The target is a DUF2383 domain-containing protein from Sphingomonas.

Target sequence: MNYDEMLHTLEEHHRRIIDGIGKIERHCAASCPGSDQLAKDRQSLTDASLARSKFVSETVVPALLEDADTDLRSALSDLLVALTAKRLMSNAHIAKWTYASIEADWAGYCSGARDIWAMMKTQIERERRALITQLRLRSADKKRASVSRPGEFLGEDA

Starting binder sequence: MYKEFQEKFASLTEKQQEILVKKIEKHLKSILKKLKPLDGESLYYYIEFIFLAFFDILYNEVKKE

Folding the sequences together gives this model.
């Protein structure tokens, strides 16, 4: 997967998470505890967050580390530490809030969920600043290198 | 094994959870600055491993609060 493909894929992961948060925010605003649609939307957000975490940790960060200087390596490490912490907090929220406990304390669920959404949005911003910026730079550098080698396939003749 | 740590973490109050996570993050960032560069595929596993090791050390301390 090239840098431009990683960039667009990561942006799609972020969009899916933001859209998923929006669906649950609407449930909390409408006071609809215990609905089947809430359960489906909670599961969908969980799946989207996990898919983003796997893509970041298994594809994007390893690719960016290959030519990373010390500053970038430190930023990538800090980002993975934050991601691990967020995963722990998100999973604890999910385990605490079953169908029954949500029905028993709807206000408590929505309050806890807002804290988790804030953490998820913060992690998205970390990824935008550290990963998306770097992916754009590397994608632009690859395009520049391709243009500067005008052979048959714009490849290297040396 | 990760499930066991999740269950222990979920048993903590929200304040205890925040304190534990912040302590682990501080120690882990400090250690990562001192380590030689790791390859990309190893870095994620080392972070999770060290995070869980600090969890084991600090959990009982934080639980008392």
């Amino acid at each position: 997967m090239n840098y431009d493909e990683m960039l667009h894929t990561l942006e799609e992961h972020h969009r899916r998470i933001i859209d998923g948060i929006g669906k649950i925010e609407r449930h909390c605003a409408a006071s609809c505890p215990g609905s089947d649609q809430l359960a489906k939307d909670r599961q969908s957000l969980t799946d989207a967050s996990l898919a983003r975490s796997k893509f970041v940790s298994e594809t994007v960060v390893p690719a960016l580390l290959e030519d990373a200087d010390t500053d970038l390596r430190s930023a990538l490490s800090d980002l993975l530490v934050a991601l691990t912490a967020k995963r722990l907090m998100s999973n604890a929220h999910i385990a605490k809030w079953t169908y029954a406990s949500i029905e028993a304390d709807w206000a408590g669920y929505c309050s806890g969920a807002r804290d988790i959404w804030a953490m998820m949005k913060t992690q998205i911003e970390r990824e935008r600043r550290a990963l998306i910026t770097q992916l754009r730079l590397r994608s632009a550098d690859k395009k520049r290198a391709s243009v500067s080698r005008p052979g048959e396939f714009l490849g290297e003749d040396a | 094994m990760y499930k066991e740590f999740q269950e222990k973490f979920a048993s903590l109050t929200e304040k205890q959870q925040e304190i534990l996570v912040k302590k682990i993050e501080k120690h882990l960032k400090s250690i990562l600055k001192k380590l030689k560069p790791l390859d990309g595929e190893s870095l994620y596993y080392y972070i999770e491993f060290i995070f869980l090791a600090f969890f084991d050390i600090l959990y009982n301390e934080v639980k008392k609060e």

All structures and effects described here are computed predictions of the binding interface, not measurements.

## Trial 1: L38I

The binder mutation L38I is expected to enhance affinity over the starting design. Both leucine and isoleucine at this loop position form a backbone hydrogen bond to target R73, so the contacts do not explain the gain. The variant becomes the reference, the best design so far, on which the next trial is built and against which it is judged.

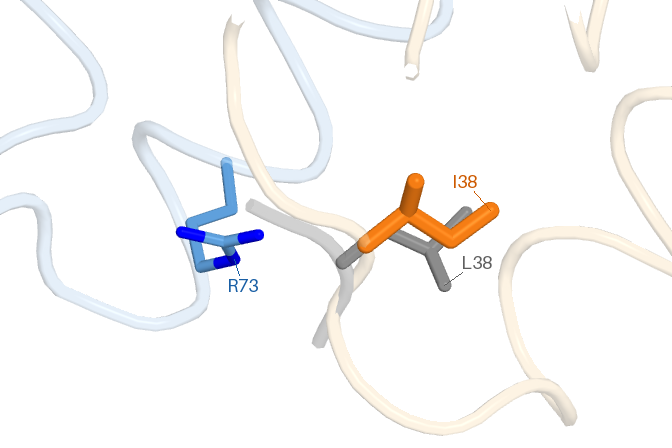
L38I beside target R73, with the old side chain in gray, the new one in orange and the target in blue. Dashes in these pictures mark polar contacts in a single prediction; the discussion ignores those that don't recur across predictions.

## Trial 2: Y44K/A53I

Together, Y44K/A53I in binder helix 3 are expected to enhance affinity. Y44 packs against target S57 and L80 and hydrogen-bonds to R87, whereas the lysine keeps S57 and forms a salt bridge with target E58. Binder position 53 has no stable target contact before or after. The new charge pair may help, but neither mutation can be credited alone. Both are carried forward.

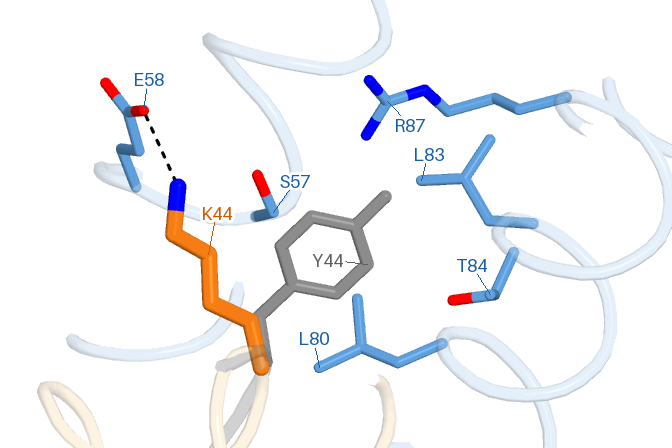
Y44K among target residues including S57, E58, L80 and R87.

## Trial 3: G40S

G40S, in the binder loop, is expected to reduce affinity sharply. Glycine only grazes target P62 and L65, while serine presses against both, and binder K44 loses its packing with target E58. The loop may have no room for a side chain here, or may need glycine's backbone flexibility. The reference keeps G40.

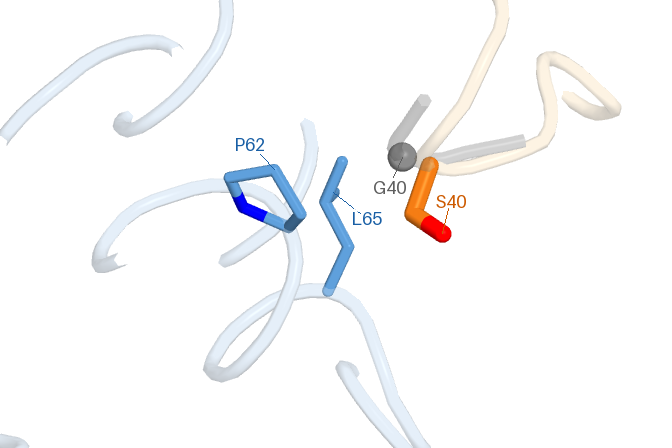
G40S next to target P62 and L65.

## Trial 4: L58F

With L58F in binder helix 3, enhanced affinity is expected. Neither side chain contacts the target consistently, but binder F55 gains packing against target L88, while binder Q17 loses contact with target M89. The benefit is probably indirect, perhaps through a shift in how the helices sit. F58 joins the reference.

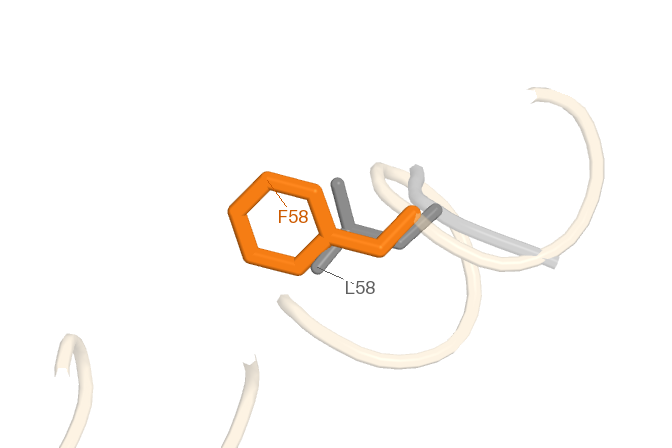
L58F, with no target residue near enough to be shown.

## Trial 5: E25V/I47S

A large reduction in affinity is expected from E25V/I47S. In binder helix 2, position 25 keeps target V81 but loses A85. In helix 3, I47 lies against target L80 and V81, whereas the small, polar serine scarcely reaches L80. New contacts elsewhere, including binder L32 with target S77, do not compensate. Lost hydrophobic packing is a plausible cause, though the two mutations are not separated. Neither is kept.

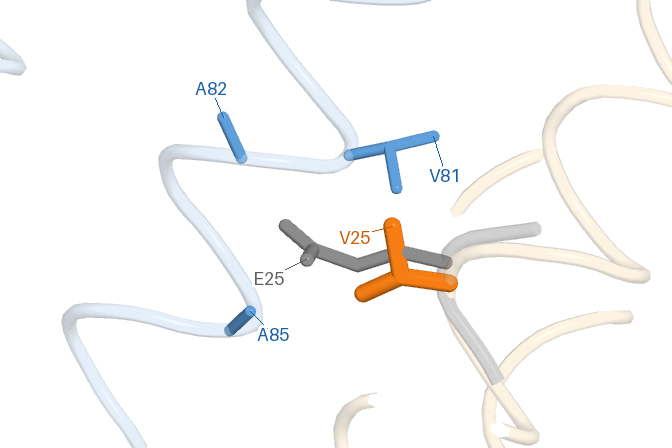
E25V facing target V81, A82 and A85.

## Trial 6: G40S/L43F

The pair G40S/L43F is expected to reduce affinity. Serine again meets target P62 and L65. In binder helix 3, L43 contacts only target L80, while phenylalanine also reaches V61, L65, L76 and S77. The wider contact does not yield a better design, and the reference stands.

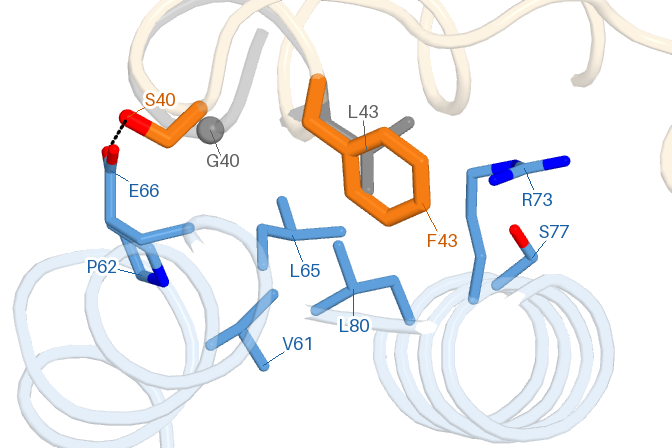
G40S/L43F with target residues including V61, P62, L65, S77 and L80.

## Trial 7: L43F

On its own, L43F is also expected to reduce affinity. The ring again extends from target L80 to V61, L65, L76 and S77, and binder Q6 and F51 gain contacts with target L88 and V81, respectively. A bulky, rigid ring may crowd this largely hydrophobic patch, so touching more residues need not mean fitting better. L43 stays.

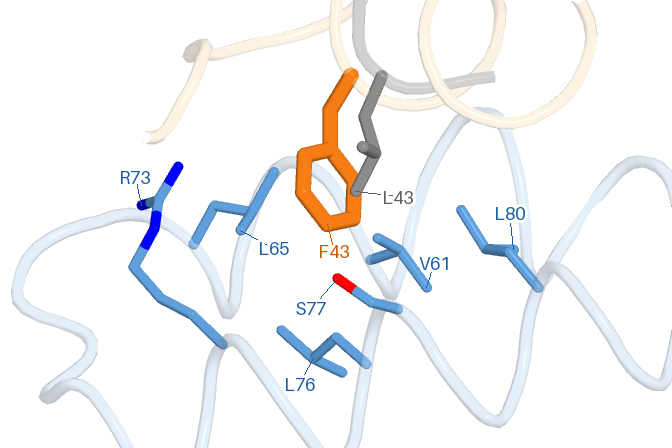
L43F amid target V61, L65, R73, L76, S77 and L80.

## Trial 8: A10S

A10S, in binder helix 1, is expected to leave affinity about the same. Serine turns alanine's marginal contact with target A92 into closer packing, but gains no hydrogen bond to the target, which may be why its hydroxyl adds little. The mutation is not adopted.

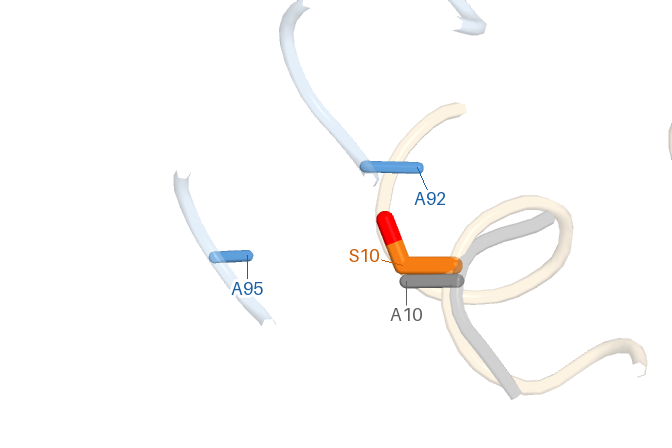
A10S near target A92 and A95.

## Trial 9: K44Y

For the reversion K44Y, essentially unchanged affinity is expected. Tyrosine gives up the salt bridge with target E58 and recovers the packing with L80 and the hydrogen bond to R87. The two arrangements appear comparable in this background, which cautions against attributing the gain in trial 2 to lysine alone. The reference retains K44.

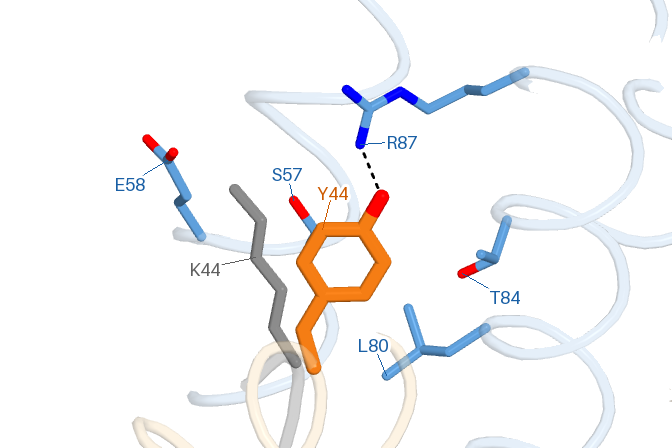
K44Y with target S57, E58, L80, T84 and R87.

## Trial 10: G40V

The loop mutation G40V is expected to reduce affinity greatly. Valine rests against target P62 and L65, which glycine hardly touches. Since a nonpolar side chain fares poorly just as a polar one does, the likely constraint is space or backbone shape. The variant is discarded.

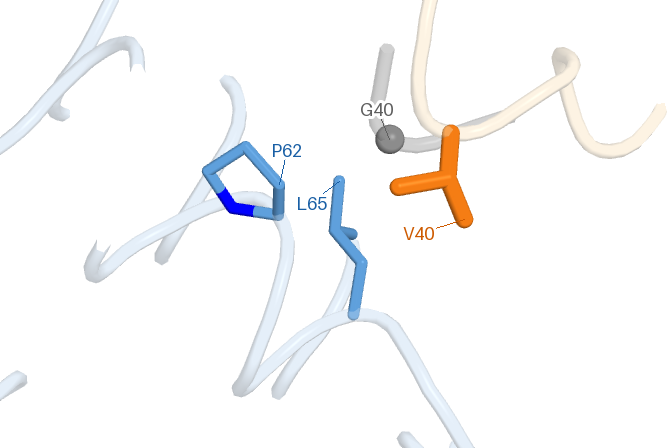
G40V beside target P62 and L65.

## Trial 11: G40S

G40S, now made on a reference containing F58, is expected to reduce affinity. Serine makes the same closer contacts with target P62 and L65 as in trial 3. The penalty is milder here but points the same way, and glycine remains.

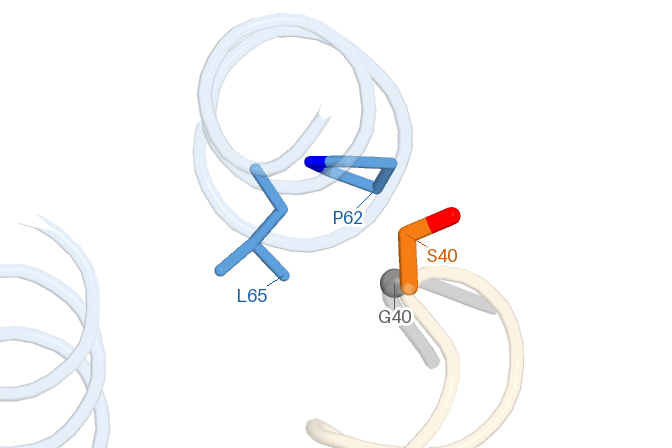
G40S in the binder loop, opposite target P62 and L65.

## Trial 12: L28I

In binder helix 2, L28I is expected to reduce affinity. Both isomers contact target V81, and binder A10 gains packing with target A92, so the contacts offer no clear explanation. Isoleucine branches closer to the backbone and may suit this helical site less well. L28 is retained.

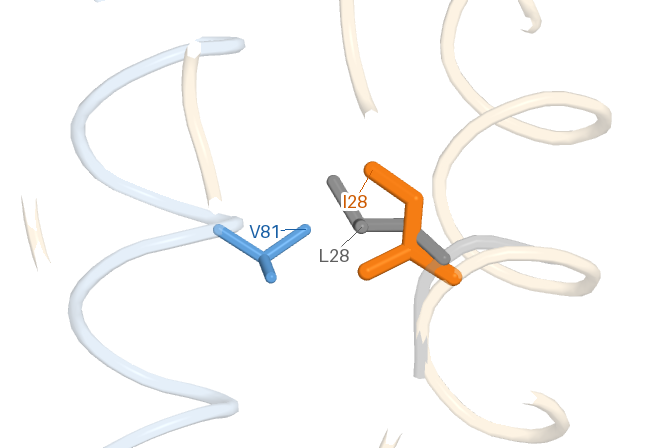
L28I next to target V81.

## Trial 13: E25H

E25H is expected to reduce affinity. Histidine keeps the contact with target V81 and adds a hydrogen bond to D78, but loses glutamate's packing against A85. Valine at this position also loses A85, suggesting that spanning V81 and A85 matters more than the added bond. The reference is unchanged.

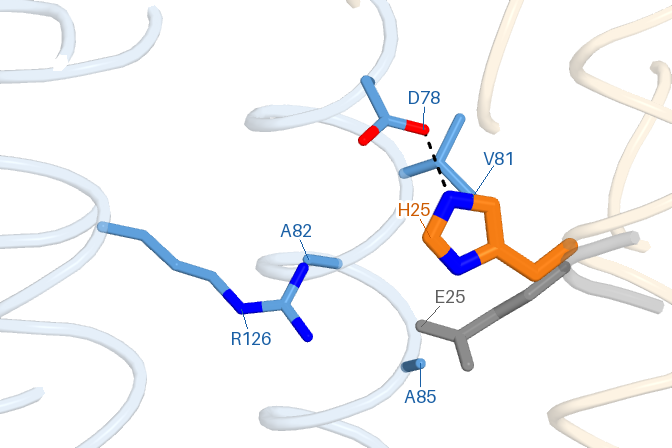
E25H among target residues including D78, V81 and A85.

## Trial 14: L43I

L43I is expected to have no appreciable effect on affinity. Isoleucine keeps leucine's contact with target L80 and adds L65 and S77. Set beside L43F, this suggests that the site tolerates an aliphatic side chain of leucine's size more readily than a larger ring. The reference keeps leucine.

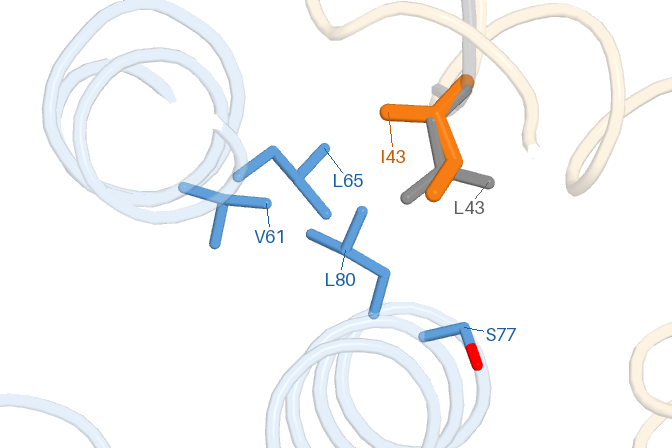
L43I with target V61, L65, S77 and L80.

## Trial 15: F55E

F55E, in binder helix 3, is expected to reduce affinity severely. F55 packs against target L88, while the variant cannot be placed on the target with confidence, leaving its contacts unknown. Putting a charge in place of a hydrophobic ring beside a leucine is a likely cause. F55 stays.

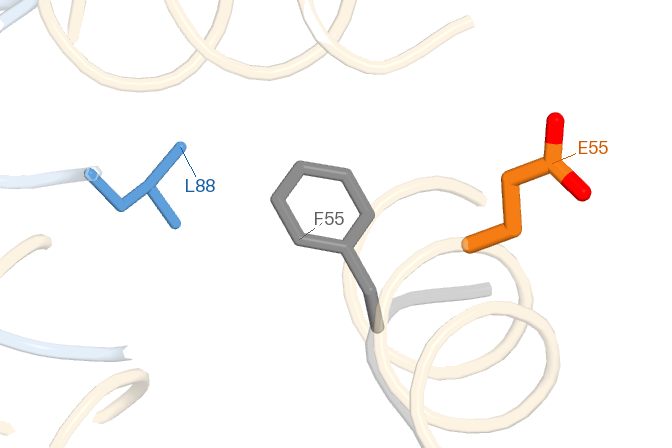
F55E near target L88, with the variant overlaid on the reference pose.

## Trial 16: E25D/G40D

E25D/G40D is expected to reduce affinity by a wide margin. No reliable binding arrangement is predicted. The shorter D25 might fail to span target V81 and A85, and D40 would put a charged side chain near nonpolar target P62 and L65. Their shares cannot be separated, and neither is carried forward.

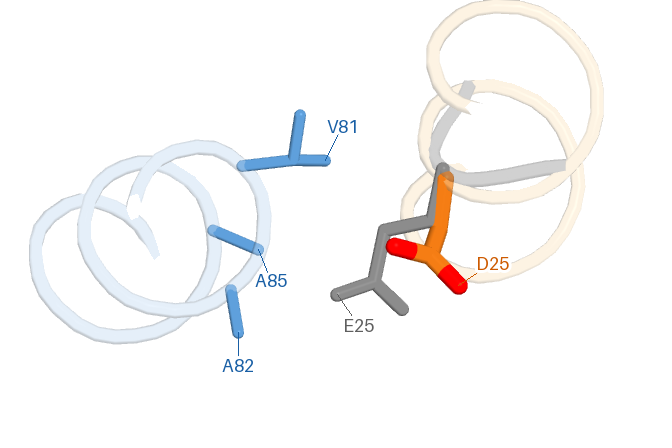
E25D by target V81, A82 and A85, with the variant superimposed on the reference pose.

## Trial 17: L32Y

L32Y, in binder helix 2, is expected to reduce affinity strongly. Leucine only brushes target S77 and V81, whereas tyrosine packs against S77, D78 and V81 and hydrogen-bonds to the S77 backbone. Binder Q6 and A10 also gain contacts, but binder F55 loses target L88. The larger ring may shift the binder at the expense of that hydrophobic contact. The mutation is not kept.

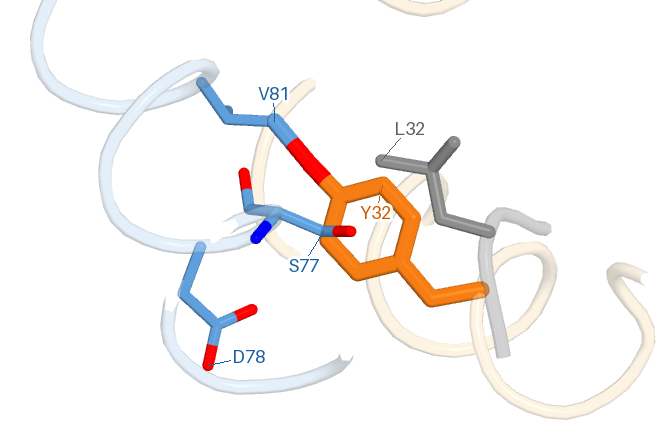
L32Y facing target S77, D78 and V81.

## The final design and what the target favors

The best design is the reference established in trial 4, carrying L38I/Y44K/A53I/L58F. Together these mutations are expected to enhance affinity greatly over the start, and the interface is predicted with confidence.

Final binder sequence: MYKEFQEKFASLTEKQQEILVKKIEKHLKSILKKLKPIDGESLKYYIEFIFLIFFDIFYNEVKKE

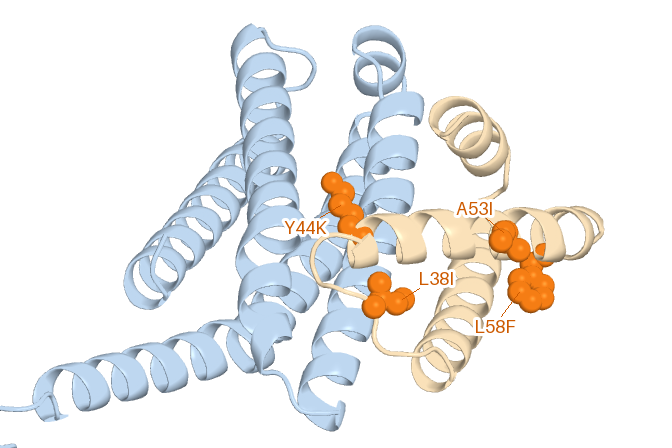
The final complex, with the target in pale blue, the binder in pale orange and side chains that differ from the start as orange spheres.

The predictions favor a binder that covers the target's helical stretch from L80 to A92 with mostly hydrophobic side chains. Aliphatic binder residues L28, L43 and I47 cover target L80 and V81, while binder V21 and the aromatic F9, F51 and F55 cover the patch around target A85, L88 and M89. Binder E25 spans target V81 and A85 and fares better than histidine. Salt bridges flank this core, from binder E14 to target K96 and from binder K44 to target E58, although tyrosine serves about equally at position 44. Binder I38 and F58 are also favored, apparently for indirect reasons.

In the binder, the predictions disfavor replacing G40, introducing aromatic rings at 32 or 43, isoleucine at 28 and a negative charge at 55. A small polar residue at 47 is suspect, though tried only in a pair. Extra contacts or hydrogen bonds alone do not signal higher predicted affinity: the favored side chains appear to be those that fit the available space and preserve the existing hydrophobic packing.